# Nanobody substitutions against a THUMP domain

The target was the THUMP domain of a probable tRNA sulfurtransferase from Staphylococcus epidermidis.

Target sequence: NEIIQRLSKVYGIKSISPVIKIDKNEEKINQSAIQLSHDFEKGSTFKVDVKRVDKSFRLDTYELQRQVGGAILKENNNITVNVKNPDYEIKIEVRMDAIYIYEKV

Starting nanobody, numbered sequentially along its chain: QVQLQESGGGLVQAGGSLRLSCAASGITLSNEFTAWYRQTPGKQRERIAIILSEDLIIYVDSVKGRFTISRDDAKNTMYLQMNSLIPEDTAVYYCNLLELRNGEFENFWGRGTQVTVSS

This is the structural model for those sequences.
Amino acid sequence: NEIIQRLSKVYGIKSISPVIKIDKNEEKINQSAIQLSHDFEKGSTFKVDVKRVDKSFRLDTYELQRQVGGAILKENNNITVNVKNPDYEIKIEVRMDAIYIYEKV
Amino acid sequence: QVQLQESGGGLVQAGGSLRLSCAASGITLSNEFTAWYRQTPGKQRERIAIILSEDLIIYVDSVKGRFTISRDDAKNTMYLQMNSLIPEDTAVYYCNLLELRNGEFENFWGRGTQVTVSS
């Protein structure tokens, strides 16, 4: 809604998912990312992009990318990671108040 | 320079076994996602087994209970033990490494090794 509209105008992005806002809970991060991955086409590629505004969060950027990427690969046999030209991008923003997760196409 | 070299393929009768090896150079396999794929002519390459961590190994249903992926970090080598082979397992088998370091993930592929299972 409002956040999606602002992102679309700033980045010139025309296709992003609704933003999922969750507590700083590691299990919910994986569940949300898996939910977003259900729409990935067979044979497609993805990347996990992490922005940590809250540097105190227990998992660092690499750990989050590995954990979330692994969770998506576990649930999807027919996709793989490509950081240069992904078909789908899962974005995770760890902010002071919450974690925000969304998909950009 | 990263290189992956498969070996161990060949012709085997149904019910037999093969062990594929994938030796890596230019990169350390530990802490990376490592996998085996296979491909038959006219079809897309299929991931059949992946090591996501020491405690998390995933197989597709068609090979569960028959194939075992493993890794020997001291030899920097990944293996696929293939038991109870059936003609439908005939394919070119590729090892795959997904480098997760530095926030830039990159796929590396071996050249492939042919496995042919005869009735």
């Amino acid at each position: 809604n409002e956040i999606i509209q602002r992102l679309s105008k700033v980045y010139g992005i025309k296709s992003i998912s609704p933003v999922i806002k969750i507590d700083k809970n590691e299990e919910k991060i994986n569940q949300s990312a898996i939910q977003l991955s259900h729409d990935f086409e067979k044979g497609s590629t993805f990347k996990v992009d992490v922005k940590r505004v809250d540097k105190s969060f227990r998992l660092d950027t690499y750990e989050l990318q590995r954990q979330v990427g692994g969770a998506i690969l576990k649930e999807n046999n027919n996709i793989t990671v490509n950081v240069k030209n992904p078909d789908y991008e899962i974005k995770i923003e760890v902010r002071m108040d919450a974690i925000y997760i969304y998909e950009k196409v | 320079q990263v290189q992956l070299q498969e070996s161990g393929g060949g012709l085997v009768q149904a019910g037999g076994s093969l062990r594929l090896s994938c030796a890596a150079s230019g990169i350390t396999l530990s802490n990376e996602f490592t996998a085996w794929y296979r491909q038959t002519p006219g079809k897309q390459r299929e991931r059949i087994a992946i090591i996501l961590s020491e405690d998390l190994i995933i197989y597709v249903d068609s090979v569960k209970g028959r194939f075992t992926i493993s890794r020997d970090d001291a030899k920097n080598t990944m293996y696929l033990q293939m038991n109870s082979l059936i003609p439908e397992d005939t394919a070119v088998y590729y090892c795959n490494l997904l480098e997760l370091r530095n926030g830039e993930f990159e796929n590396f592929w071996g050249r492939g090794t042919q496995v042919t299972v005869s009735s």

All structures and binding changes described here came from a computational model, and none was observed experimentally.

## 1. Aspartate at position 56

L56→D, in the binder's CDR2, was computed to be favorable. Leucine had only packed against target K74, whereas aspartate kept that contact and added a salt bridge. Pairing with the lysine's positive charge probably explained the gain, although CDR3 also made new contacts. The variant became the parent sequence.

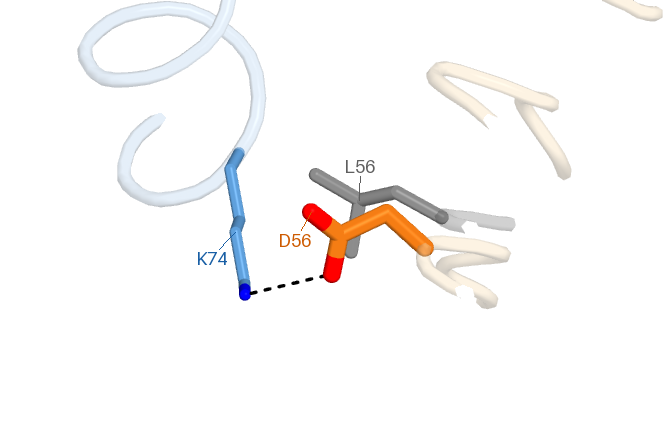
L56→D beside target K74, with the old side chain in gray, the new one in orange and target residues in blue. Throughout, dashed lines are the polar contacts of just the one model drawn; the text counts only contacts that most of the models share.

## 2. Isoleucine at position 100

L100→I, in CDR3, made no appreciable difference in silico. Leucine had lain against target Y62 and Q65, while isoleucine touched Y62 and R66. The similar hydrophobic side chain apparently traded one contact for a comparable one, and the parent sequence was retained.

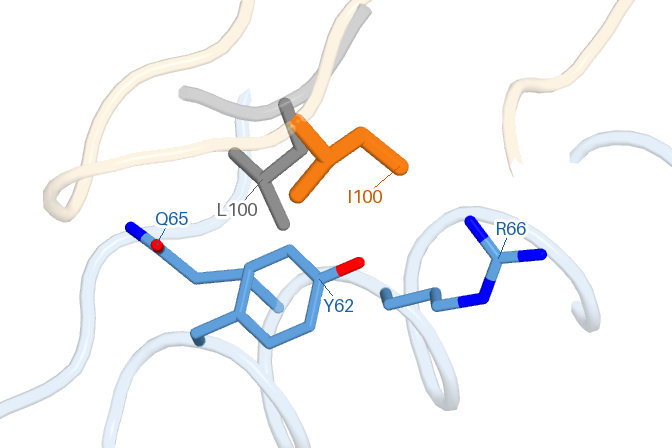
L100→I with target Y62, Q65 and R66.

## 3. Glutamine at position 101

After R101→Q, the nanobody was about as likely to bind, by the model. Neither side chain made steady contact with the target, consistent with a charge that contributed little at this CDR3 position. The substitution was not adopted at this step.

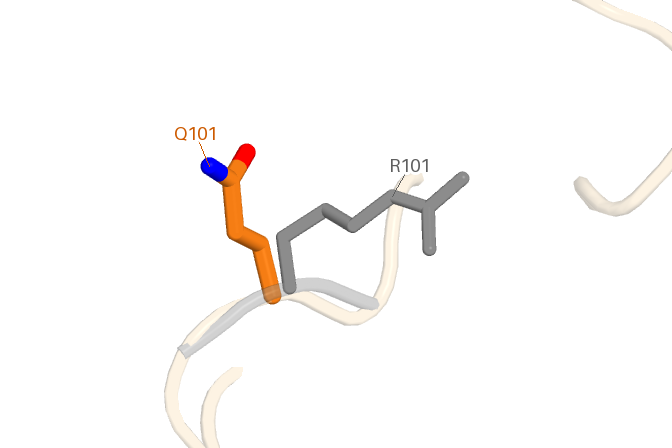
R101→Q, with no target residue near enough to be drawn.

## 4. Phenylalanine at position 107

N107→F, in CDR3, was computed to be strongly unfavorable. Asparagine had hydrogen-bonded to the backbone of V81 in a target loop. The variant could not be placed reliably on the target, plausibly because a bulky, nonpolar ring cannot supply that bond. N107 was kept.

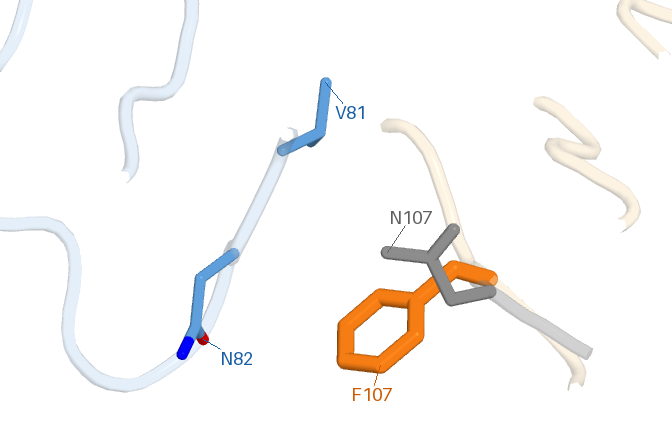
N107→F near target V81 and N82.

## 5. Positions 58, 101 and 105

Together, I58→H, R101→Q and F105→W outperformed the parent sequence in silico by a wide margin, and all were carried forward. In CDR2, histidine rested against target K74 as isoleucine had, while Q101 only grazed target Y62. Tryptophan preserved phenylalanine's contacts with target Q65, R66, G69 and V81 and also reached V83. Its larger ring may have bridged the target's helix and loop more fully, but the combined change did not isolate its contribution.

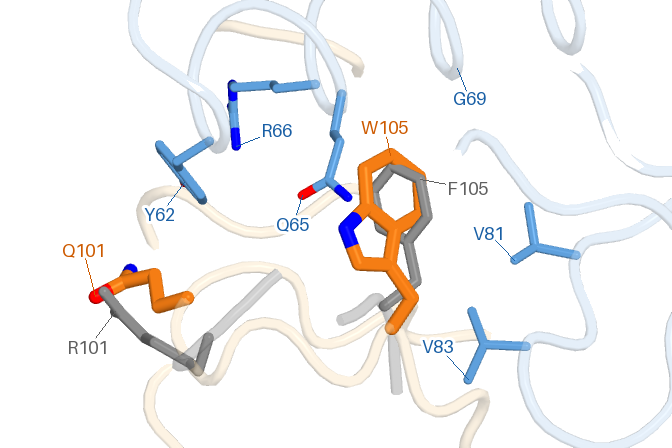
F105→W and R101→Q with target Y62, Q65, R66, G69, V81 and V83.

## 6. Positions 31, 33 and 56

N31→D, F33→I and D56→P left the nanobody far less likely to bind, by the model, and were discarded. In the parent's CDR1, N31 had made a backbone hydrogen bond to target R66, and F33 had covered target R66, G70 and L73. No dependable binding arrangement emerged for the variant. Removing the ring, losing D56's salt bridge or constraining CDR2 with proline could each have contributed.

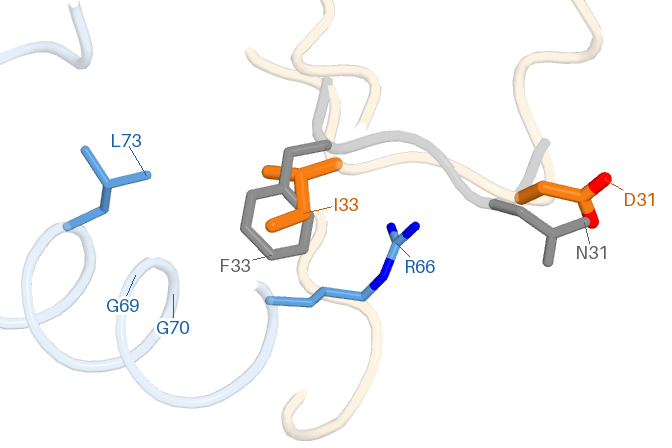
F33→I and N31→D with target R66, G69, G70 and L73.

## 7. Positions 31, 98 and 105

The combination N31→G, L98→I and W105→F underperformed in silico and was dropped. Glycine kept the backbone hydrogen bond to target R66, and I98 in CDR3 still touched target V81. Phenylalanine gained target V48 but gave up R66 and V83. This fitted a preference for tryptophan, though the other substitutions may have shared the cost.

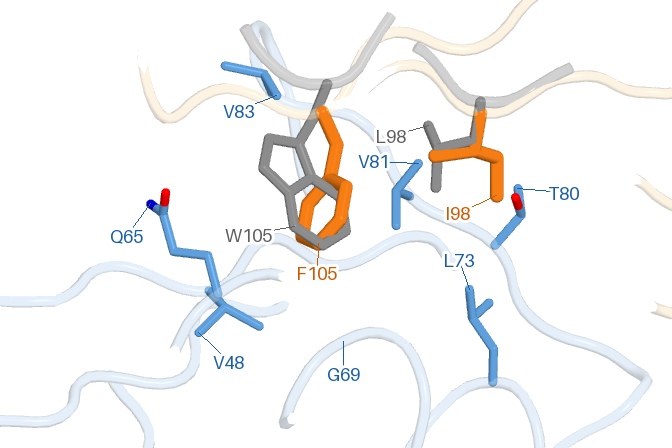
W105→F and L98→I with target V48, Q65, G69, L73, T80, V81 and V83.

## 8. Valine at position 58

The model found H58→V unfavorable, so histidine stayed. Both residues packed against target K74, so that contact did not explain the difference. Elsewhere, binder I50 lost target L73, binder L52 lost its backbone hydrogen bond to target R66, and binder W109 lost target T80. Histidine may therefore have helped seat the surrounding interface.

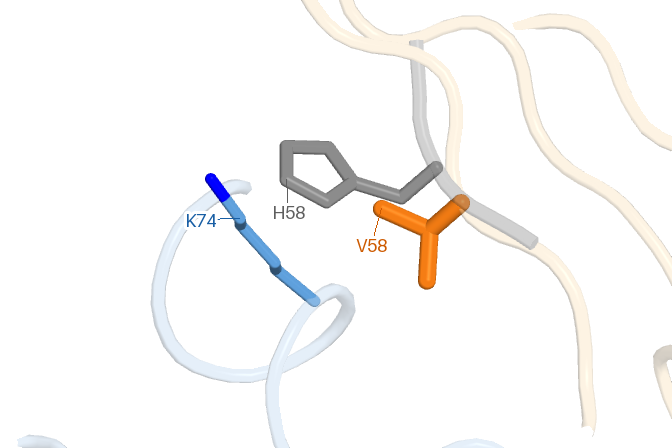
H58→V beside target K74.

## 9. Positions 33, 104 and 105

A variant carrying F33→H, E104→R and W105→E fell far short of the parent sequence in silico and was set aside. Its position on the target was uncertain. Binder E104 had only brushed target V83, whereas F33 and W105 had packed broadly. Making both of those positions more polar was the likelier cause.

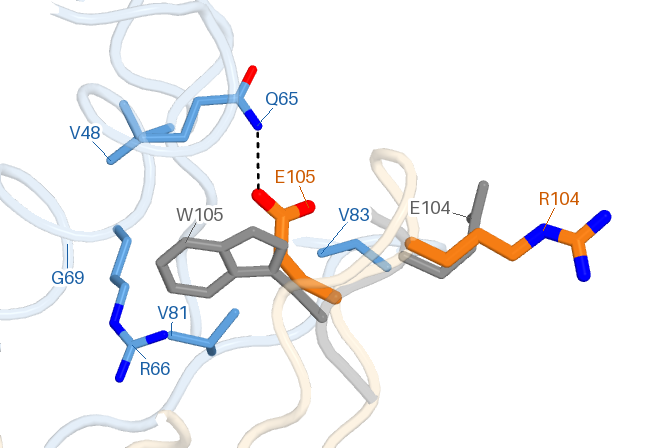
W105→E and E104→R with target V48, Q65, R66, G69, V81 and V83.

## 10. Threonine at position 50

With I50→T, in CDR2, binding became less likely, by the model. Isoleucine had packed against target L73, but the smaller, more polar threonine found no steady partner. Binder Y37 and W109 also lost target T80. The result suggested a need for hydrophobic bulk beside L73, and I50 remained.

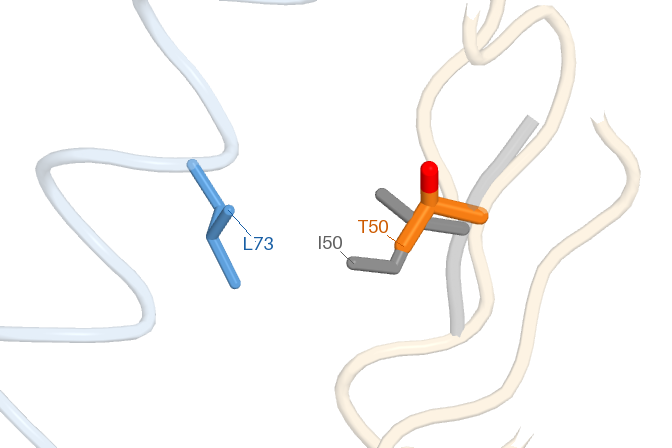
I50→T beside target L73.

## 11. Positions 56, 98 and 107

D56→L, L98→V and N107→R were jointly computed to be highly unfavorable and were not kept. The model offered no trustworthy complex. The substitutions removed the charge paired with target K74, shortened a side chain touching target V81 and replaced the asparagine bonded to V81's backbone. Their individual costs could not be separated.

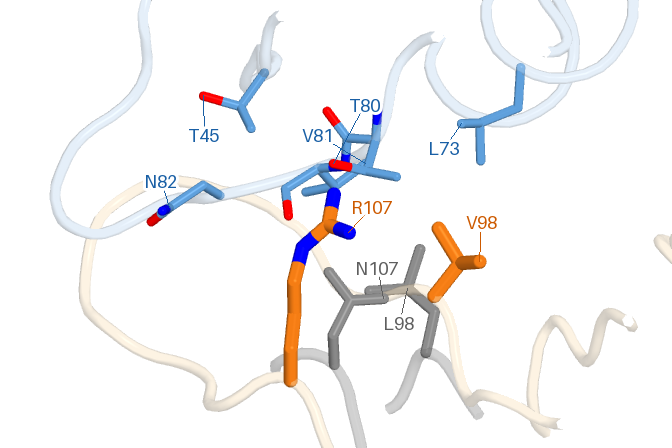
N107→R and L98→V near target T45, L73, T80, V81 and N82, with the variant overlaid on the earlier design's pose.

## 12. Positions 33, 98 and 104

F33→W, L98→F and E104→R performed about level with the parent sequence in silico, so it stayed unchanged. W33 kept the old contacts and added target G69, F98 still met target V81, and R104 only skimmed target V83. Meanwhile, binder W105 gained target Y62 but lost G69 and V81. The larger rings seemed to redistribute the packing without improving it.

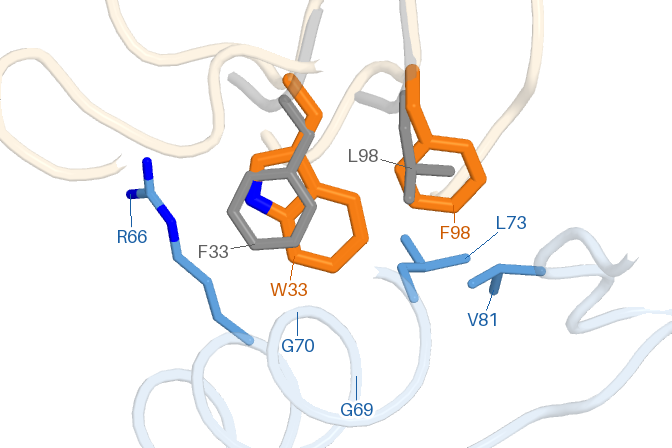
F33→W and L98→F with target R66, G69, G70, L73 and V81.

## 13. Positions 33 and 100

Pairing F33→H with L100→F made the nanobody much less likely to bind, by the model, and the pair was rejected. The parent's residues had covered the target helix between Y62 and L73, but the variant's placement was unresolved. Histidine may have suited the nonpolar G70 and L73 surface poorly, although it was never tested alone.

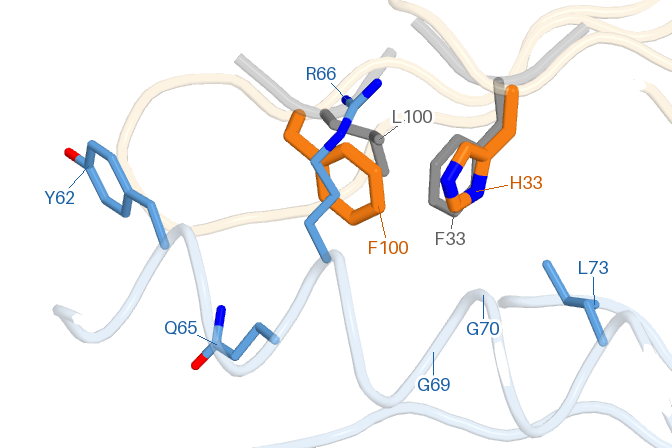
F33→H and L100→F with target Y62, Q65, R66, G69, G70 and L73.

## 14. Positions 98, 100 and 105

L98→F, L100→F and W105→D underperformed severely in silico and went no further. F98 retained target V81, while F100 kept target R66 but lost Y62. The short, charged D105 held none of tryptophan's contacts. Since F98 had been tolerated alongside other changes in step 12, suspicion fell mainly on the missing tryptophan, with F100 a possible contributor.

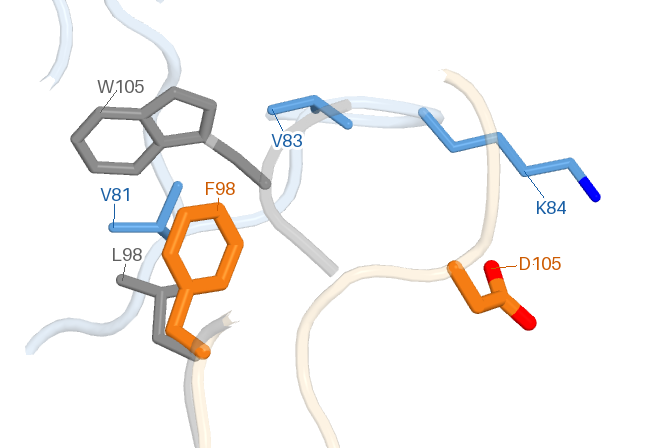
W105→D and L98→F near target V81, V83 and K84, with the old binder overlaid on the new pose.

## 15. Positions 58 and 105

H58→E with W105→Y was computed to be very unfavorable, and neither was adopted. Glutamate added a salt bridge to target K74. Tyrosine hydrogen-bonded to the backbone of target Q65 but no longer packed against R66 or G69, and other binder residues lost packing on target G70 and T80. The new polar bonds apparently did not compensate for these losses.

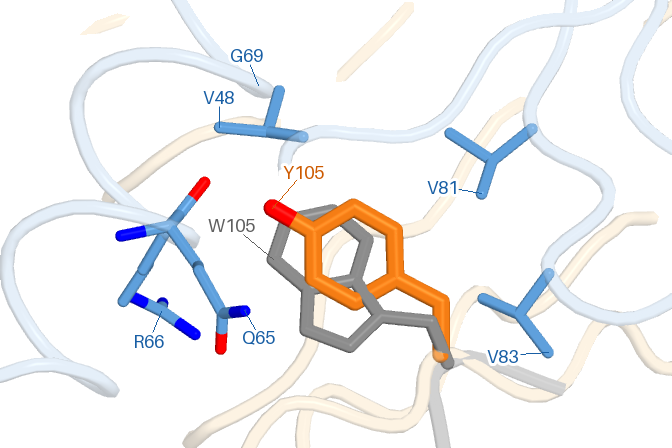
W105→Y with target V48, Q65, R66, G69, V81 and V83.

## 16. Positions 100 and 103

L100→I and G103→R, both in CDR3, outperformed the parent sequence in silico and were carried forward. I100 kept target R66 but released Y62, which R103 now packed against, whereas glycine had made no steady contact. Binder N107 also gained a hydrogen bond to target T80. Arginine's long side chain can lie along an aromatic ring, and L100→I had been neutral in an earlier parent, so R103 was the likelier source of the gain, though it was not tested alone.

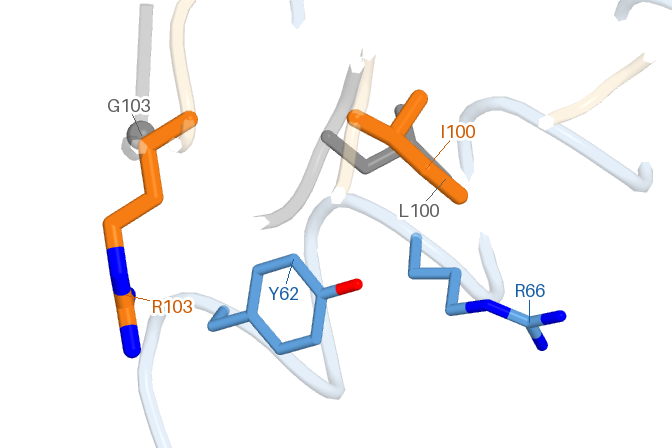
L100→I and G103→R with target Y62 and R66.

## The resulting design

The best design combined L56→D, I58→H, L100→I, R101→Q, G103→R and F105→W. It far outperformed the starting nanobody in silico, and its interface was predicted with confidence.

Final sequence: QVQLQESGGGLVQAGGSLRLSCAASGITLSNEFTAWYRQTPGKQRERIAIILSEDDIHYVDSVKGRFTISRDDAKNTMYLQMNSLIPEDTAVYYCNLLEIQNREWENFWGRGTQVTVSS

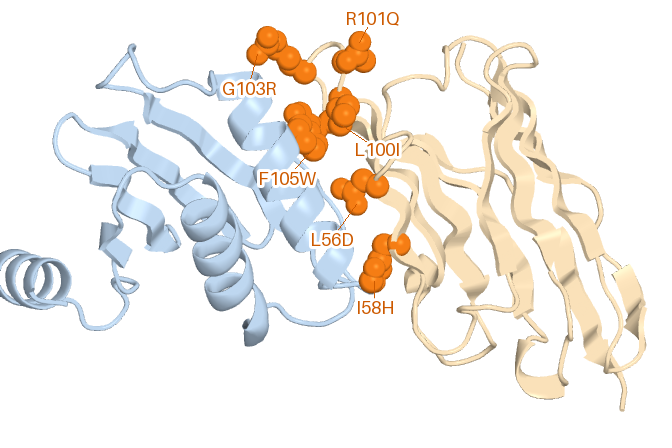
The final complex, with the target in pale blue, the binder in pale orange and side chains that differ from the start as orange spheres.

## What the predictions favored

Along the target's helix, the predictions favored broad packing and charge pairing. Binder position 33 suited a large hydrophobic ring over target R66, G70 and L73, and position 50 suited isoleucine against L73. Target K74 was best served by an acidic residue at binder position 56 and histidine at 58. Tryptophan at binder position 105 spanned target Q65, R66, V81 and V83. Nearby, leucine or isoleucine fitted position 100, while binder R103 packed against target Y62 and binder Q101 hydrogen-bonded to it.

The target's loops took hydrogen bonds, largely through their backbone. Binder N107 engaged target T80 and V81, beside the hydrophobic contact of binder L98 with V81. Framework R47 bonded to the backbone of target L73, N76 and I79, although its importance was never tested by substitution.

The predictions argued against phenylalanine at binder position 107, threonine at 50 and valine at 58. Less directly, through combined substitutions, they disfavored histidine or isoleucine at 33 and smaller or acidic residues at 105. An extra salt bridge did not guarantee a predicted gain when the surrounding packing was lost.